Side-chain replacements in a minibinder against a helix-turn-helix protein

The target is a helix-turn-helix domain-containing protein, or possibly one domain of it, with this sequence: MDPNDARLIFANRLRHARQQAELTQEALGVAIGLAPDVARTRINRYEKGVNECDLRTAKRLASELDMPLAALYAETPEIADAITALTKLSVDEQRKESLRLQRKARPKKPASAGARKRGNQK

The starting design is an 89-residue minibinder: MRYPRHPPKNLSPLARALVAPMQAAADRFYRETGGRGSFAEFLAYIDRERRRLAARLGAPGDDPRLQRAEGRHFRILAAWLLIAYSRSR

Folding the sequences together gives this model.
Amino acid sequence: MDPNDARLIFANRLRHARQQAELTQEALGVAIGLAPDVARTRINRYEKGVNECDLRTAKRLASELDMPLAALYAETPEIADAITALTKLSVDEQRKESLRLQRKARPKKPASAGARKRGNQK
Amino acid sequence: MRYPRHPPKNLSPLARALVAPMQAAADRFYRETGGRGSFAEFLAYIDRERRRLAARLGAPGDDPRLQRAEGRHFRILAAWLLIAYSRSR
């Protein structure tokens, strides 16, 4: 993955999450502890991908937006939603859902136990 | 004080009930200090007033998720108040 892509992924997730929370950039910045006179500018630069956000600040942002830190780095909004939903489940349910998804994502096994021919694989 | 046009929209019932009395507390701090209190002093004052007022309304239980949710709502309210304080001094 291009390092610039990671910064843009974070920027897009942050902006969307902030808008969903109906917070201005100024309000979000002050809520995570930035001084009022720099809060809007700092959040705006994160949301434009101009500045890289350090992990401590990213954690504060995620917490303020009621989402797990990992969701801010999810490559798609759908993955972000899945991560967020998963963290609201009990640990036992998280394990069950994780195993279910891992099985669904595995390639199908051959219908028989016969030997595999070269050139017949994906 | 010069509050933003609308209070925060996504507050819990407890935090929403605190909007008016916390505005009164912030206005009092501004008047008594003449706007010369630091942001840290303002936030400390607001936090003490919030705790005093919330104690009369009941606290959430020991569930960490409920405590985190209420803490977030209080920080958003405090941010709204601090923005007004910053604009007014």

The site spans target helices and loops, mixing nonpolar Leu23, Ala27, Val30, Ala31 and Pro36 with acidic Glu22, Glu26, Glu64 and Asp66. The binder meets it mainly through its third helix. All structures and outcomes here come from computing and comparing models of the complex, and none is measured. Each variant is made from the running best and takes its place only by ranking higher.

What does Q23M do in the binder's first helix, where Gln23 has no steady contact with the target? Predicted binding is reduced, and the starting design stays. The variant cannot be placed on the target with confidence, and the contacts do not explain why.

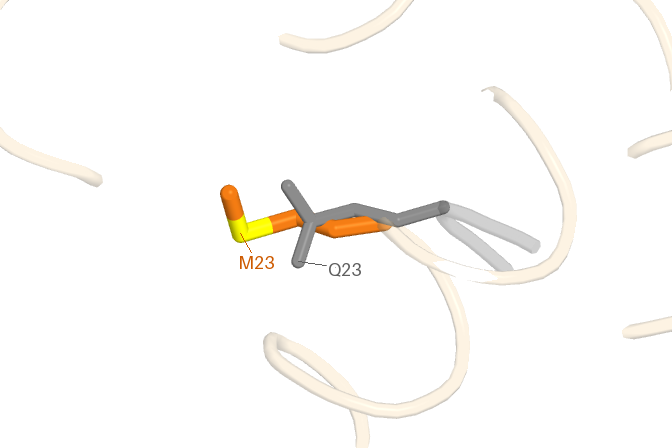
Q23M, with the old side chain gray and the new one orange; target residues are blue in close-ups, but none is near enough to draw here. Only one of the repeated predictions is pictured each time, with dashes for its possible hydrogen bonds; the text follows the consensus of the predictions, so the two can differ.

How does I76L fare in the third helix, where Ile76 rests against the target's Leu23? It ranks higher and becomes the running best. Leu76 keeps that contact, while the binder's Asn10 loses a hydrogen bond to the backbone of the target's Ala21. Leucine branches farther from the backbone and generally suits helices better, which may improve the fit.

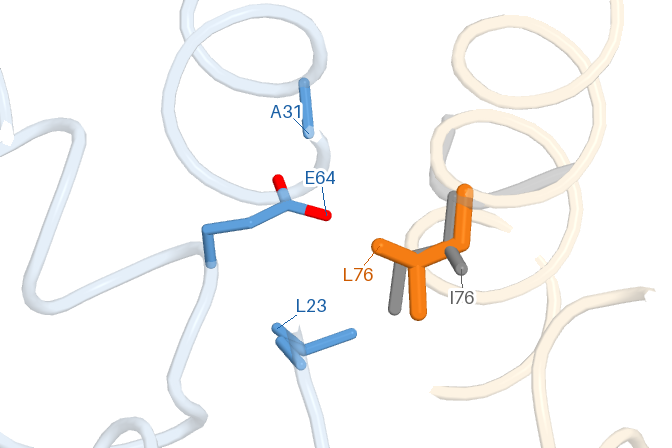
I76L beside the target's Leu23, Ala31 and Glu64.

What follows from R72K, given that Arg72 in the third helix lies against the target's Glu64 and forms a salt bridge with its Asp66? Predicted affinity falls sharply, and no reliable binding arrangement emerges. Lysine keeps the positive charge, so arginine's reach and its flat, hydrogen-bonding guanidinium group probably matter too.

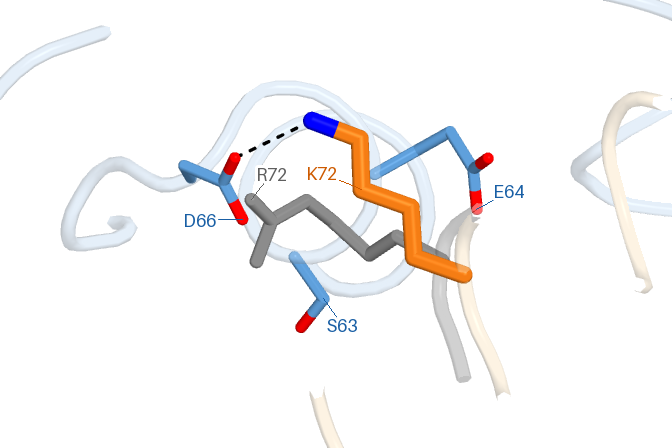
R72K near the target's Ser63, Glu64 and Asp66.

What about A79I, where Ala79 in the same helix sits against the target's Val30 and Ala31? This variant comes out far behind in the prediction. Its placement is uncertain, but alanine already reaches the target, and a bulky, branched side chain may push the helices apart.

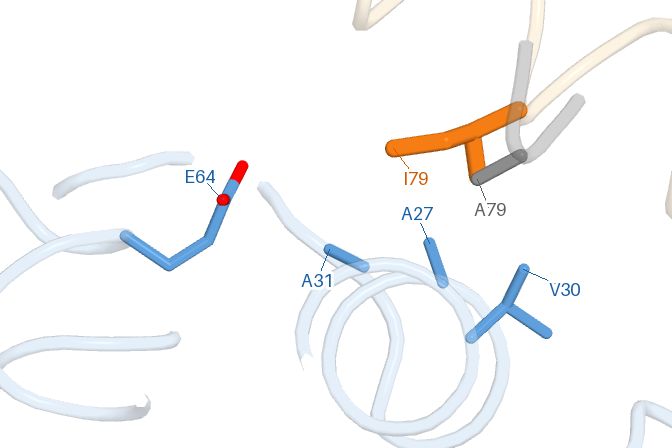
A79I among the target's Ala27, Val30, Ala31 and Glu64.

What happens when A20E in the first helix accompanies R65E in the third, where neither old residue steadily touches the target in the running best? Predicted binding is improved, and both replacements carry forward with I76L. Glu20 makes no steady contact, and Glu65 only grazes the target's Lys88. An acid may suit that lysine better than arginine does, but neither replacement can be credited alone.

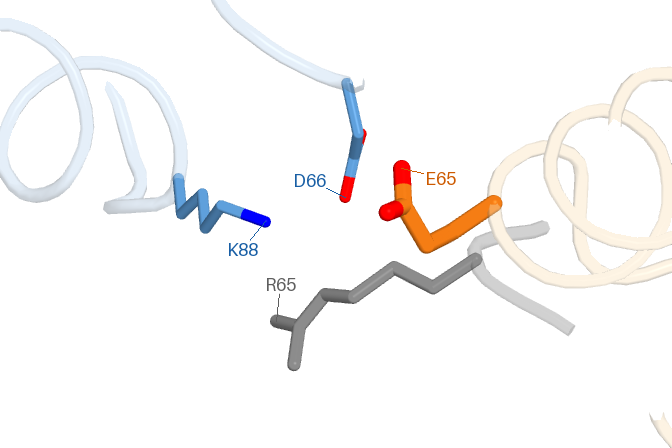
R65E with the target's Asp66 and Lys88.

How does the design respond to R75V, where Arg75 in the third helix forms a salt bridge with the target's Glu64? It ranks much lower, with no dependable model of the complex. Short, uncharged valine cannot pair with glutamate, which is the likely cost.

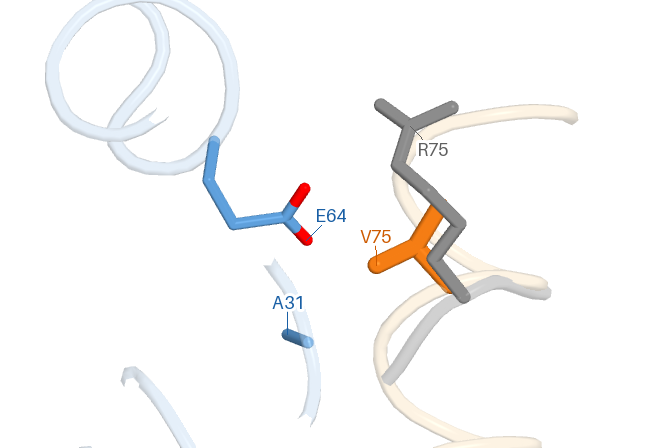
R75V laid onto the earlier design's pose, near the target's Ala31 and Glu64.

What is the effect of I83E, where Ile83 in the third helix leans on the target's Glu26 and Val30? Predicted binding is greatly reduced. The new contacts are uncertain, but glutamate would put a charge against nonpolar Val30 and could repel Glu26.

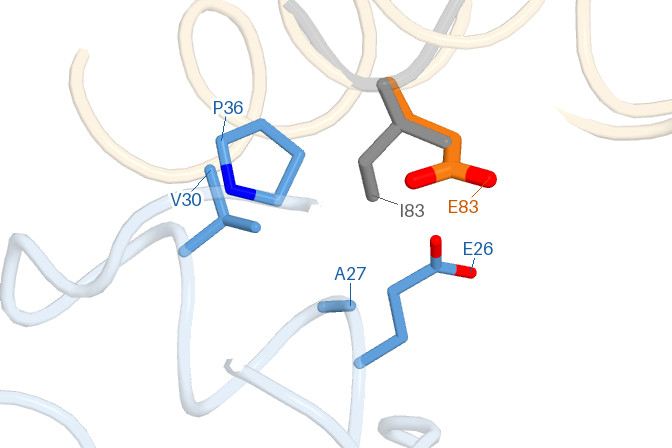
I83E overlaid on the earlier pose, with the target's Glu26, Ala27, Val30 and Pro36.

And I83K, which puts a positive charge where Ile83 meets those same residues? It too falls far behind in the prediction, without a settled placement. Any attraction to the target's Glu26 apparently fails to make up for lost nonpolar packing against its Val30.

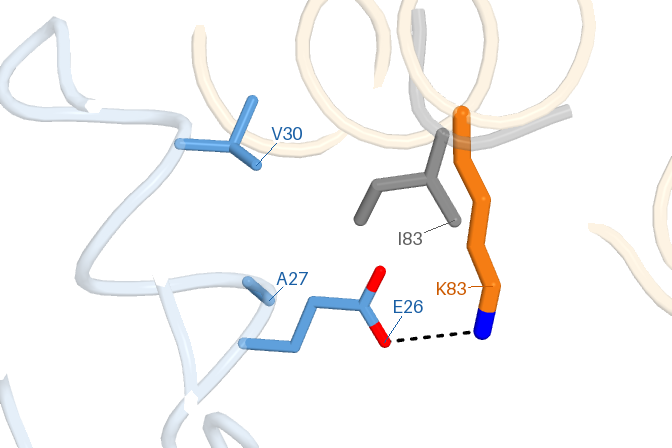
I83K facing the target's Glu26, Ala27 and Val30.

What comes of pairing K9E with R72L, when the binder's loop residue Lys9 forms a salt bridge with the target's Glu22, and Arg72 engages the target's Glu64 and Asp66? Predicted affinity drops steeply, and the complex cannot be modelled confidently. Both salt bridges become impossible and Glu9 may repel Glu22, but the effects of the replacements cannot be separated.

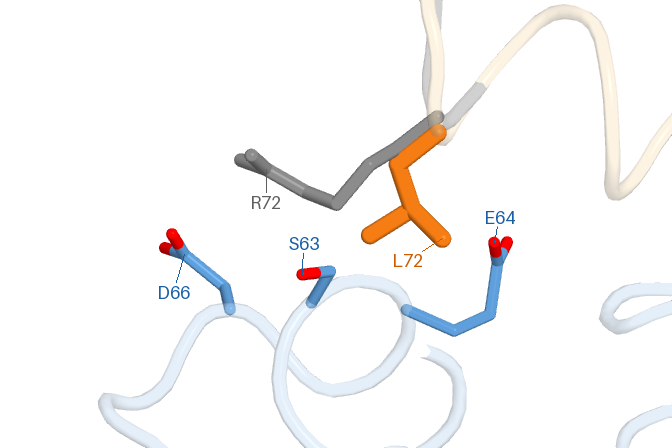
R72L laid onto the earlier pose, beside the target's Ser63, Glu64 and Asp66.

Where does P4I leave the design, given that Pro4 lies in a binder loop with no steady target contact? The variant ranks lower. Ile4 just brushes the target's Glu26, which explains little; losing proline's rigidity may loosen the loop.

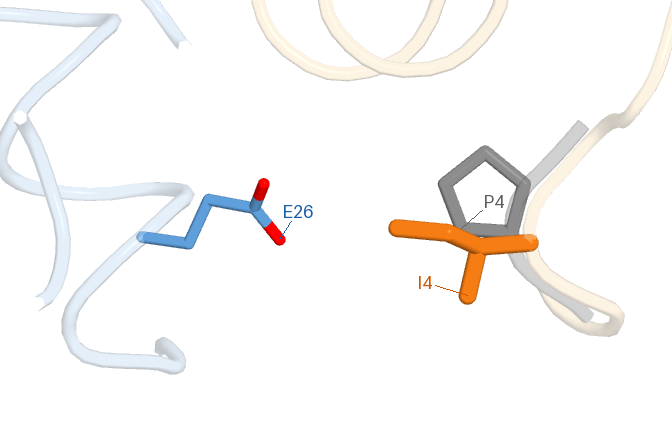
P4I near the target's Glu26.

What does L76K do to a design whose Leu76 lies against the target's Leu23? Predicted binding is much reduced, and the binder has no clear position on the target. Since both isoleucine and leucine make this contact, the spot probably needs a nonpolar side chain, and lysine's charge would be costly to shield from water.

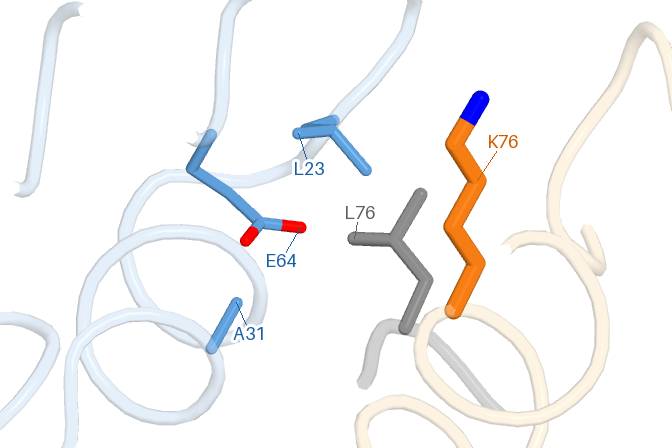
L76K with the target's Leu23, Ala31 and Glu64.

How does I83A compare, with alanine in place of the isoleucine touching the target's Glu26 and Val30? It ranks far below the running best. No trustworthy contacts emerge, but alanine adds no charge, so the loss of nonpolar bulk seems sufficient to do the damage.

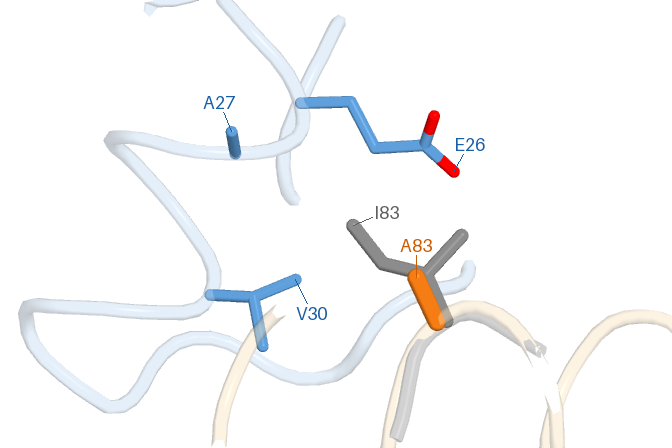
I83A overlaid on the earlier pose, near the target's Glu26, Ala27 and Val30.

What about R75I, which exchanges the arginine paired with the target's Glu64 for isoleucine? There is a large fall in predicted affinity, and the binding arrangement is uncertain. Isoleucine offers more nonpolar surface than valine, yet both fare badly, which points to the missing salt bridge.

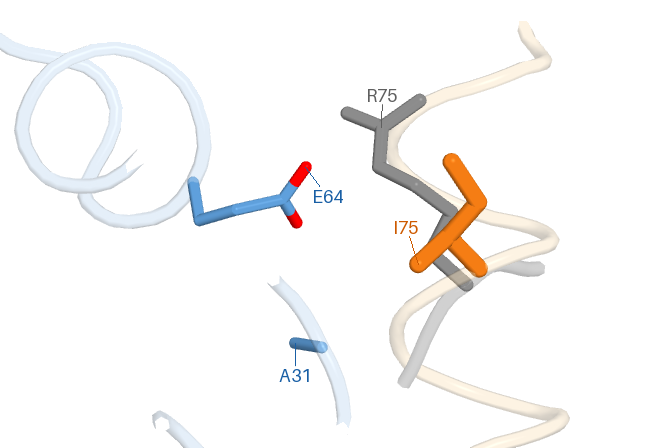
R75I beside the target's Ala31 and Glu64.

What do K9E and N10P do together in the binder loop, where Lys9 pairs with the target's Glu22 and Asn10 lightly touches it? The variant comes out far behind in the prediction and cannot be placed reliably. Charge reversal may repel Glu22, and proline may reshape the loop. K9E again has a companion, so its own effect is unknown.

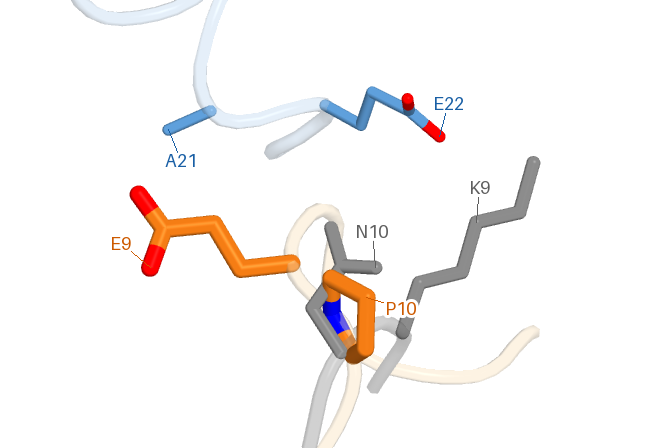
K9E and N10P laid onto the earlier pose, with the target's Ala21 and Glu22.

How does I83R fare, bringing arginine to the spot where Ile83 meets the target's Glu26 and Val30? Predicted binding is sharply reduced, with no convincing placement. Arginine could in principle pair with Glu26, but like glutamate, lysine and alanine, it probably cannot reproduce isoleucine's nonpolar fit.

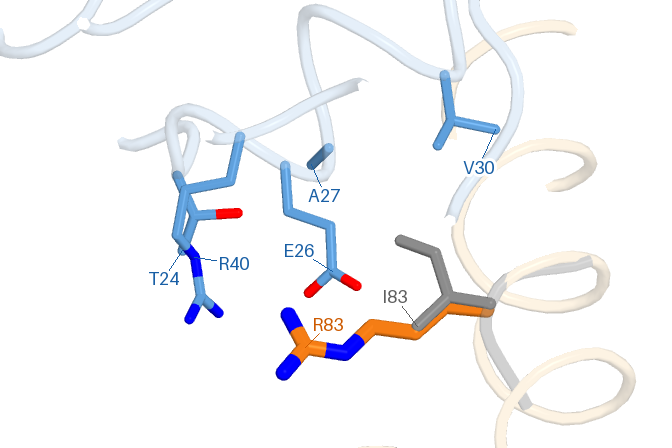
I83R overlaid on the earlier pose, among the target's Thr24, Glu26, Ala27, Val30 and Arg40.

What results from F39D with S86R, when Phe39 in the second helix and Ser86 in the third both rest on the target's Pro36? The pair ranks much lower, and its contacts are uncertain. Arginine may crowd Pro36, or losing the aromatic ring may matter; this variant alone cannot say which.

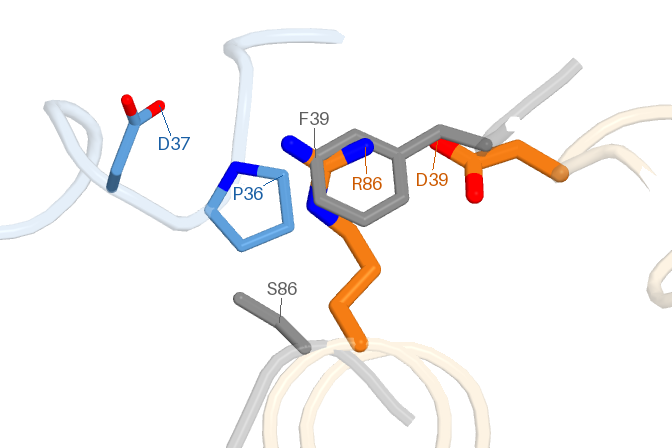
S86R and F39D near the target's Pro36 and Asp37.

What happens with R72S, where Arg72 lies across the target's Glu64 and Asp66? Predicted affinity falls a long way, and the complex is poorly defined. Serine is neutral and probably too short to reach these acids. Taken with the lysine result, this suggests that the position needs both arginine's charge and its shape.

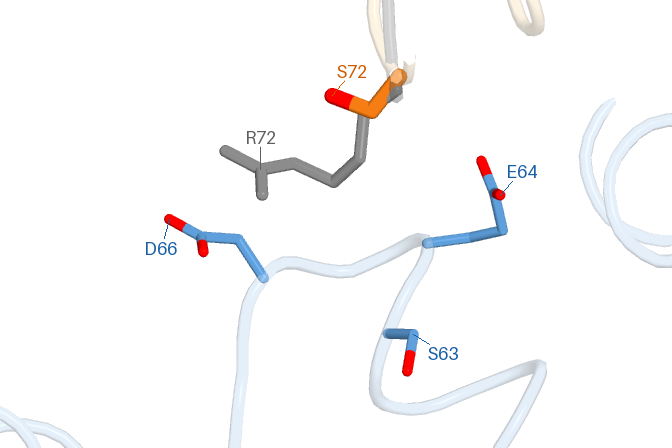
R72S facing the target's Ser63, Glu64 and Asp66.

What does R87Y change, given that Arg87 in the third helix forms a salt bridge with the target's Glu26? The prediction puts it far behind. Tyr87 lies against Glu26 and hydrogen bonds to it, and the binder's Ile83 gains contact with the target's Ala27. These additions apparently do not compensate for giving up a charged pair.

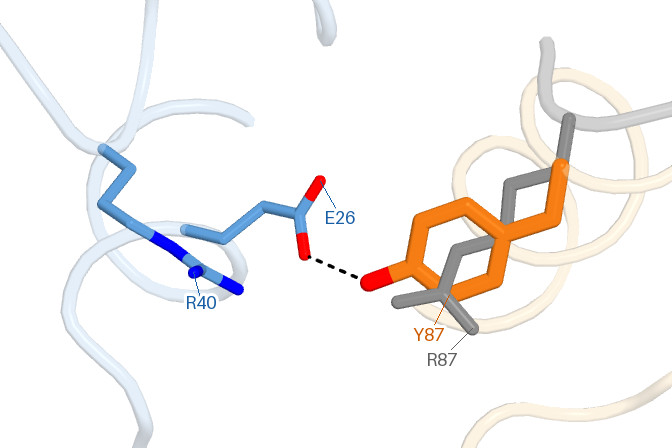
R87Y with the target's Glu26 and Arg40.

How does F39D fare alone, replacing the ring that rests on the target's Pro36? Predicted binding is improved, and this variant becomes the running best. Asp39 scarcely reaches Pro36, so the contacts do not explain the gain. The earlier pair differs from this variant only by S86R, which ties that large loss to Arg86, at least alongside Asp39, perhaps through crowding.

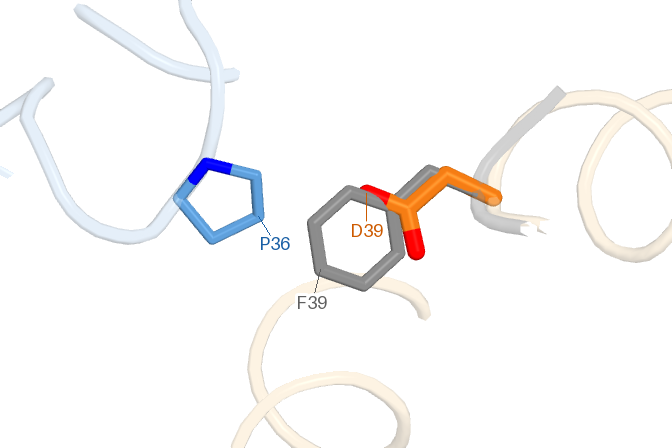
F39D beside the target's Pro36.

The best design overall carries A20E, F39D, R65E and I76L, ranks far higher than the start, and has a confidently predicted interface: MRYPRHPPKNLSPLARALVEPMQAAADRFYRETGGRGSDAEFLAYIDRERRRLAARLGAPGDDPELQRAEGRHFRLLAAWLLIAYSRSR

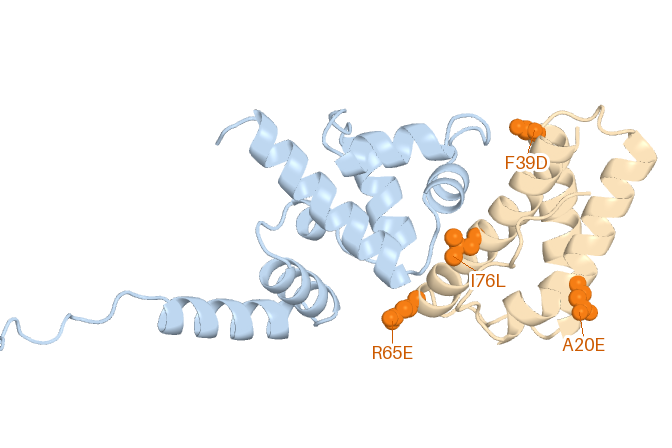
The whole final complex, with the target pale blue, the binder pale orange and the side chains that differ from the start as orange spheres.

What does this target want from a binder? The predictions favor a helix with a closely fitted nonpolar face. The binder's Leu76 meets the target's Leu23, small Ala79 fits against its Val30 and Ala31, Leu82 covers its Val30 and Pro36, and Ile83 lies on its Glu26 and Val30. Small Ser86 on the binder also meets Pro36.

Around that face, they favor binder arginines paired with target acids: Arg72 with Asp66, Arg75 with Glu64 and Arg87 with Glu26. In the final model the binder's Arg68 also pairs with Asp66 and its Lys9 touches the target's Glu22, though neither of these, nor Leu82, is tested alone.

The predicted gains come from leucine at binder position 76 and from acids at the edge of the interface or outside it, at 39 and jointly at 20 and 65. The predictions argue against charge at 76 or 83, a smaller residue at 83, added bulk at 79, arginine at 86, and giving up the arginines at 72, 75 or 87, even for lysine at 72.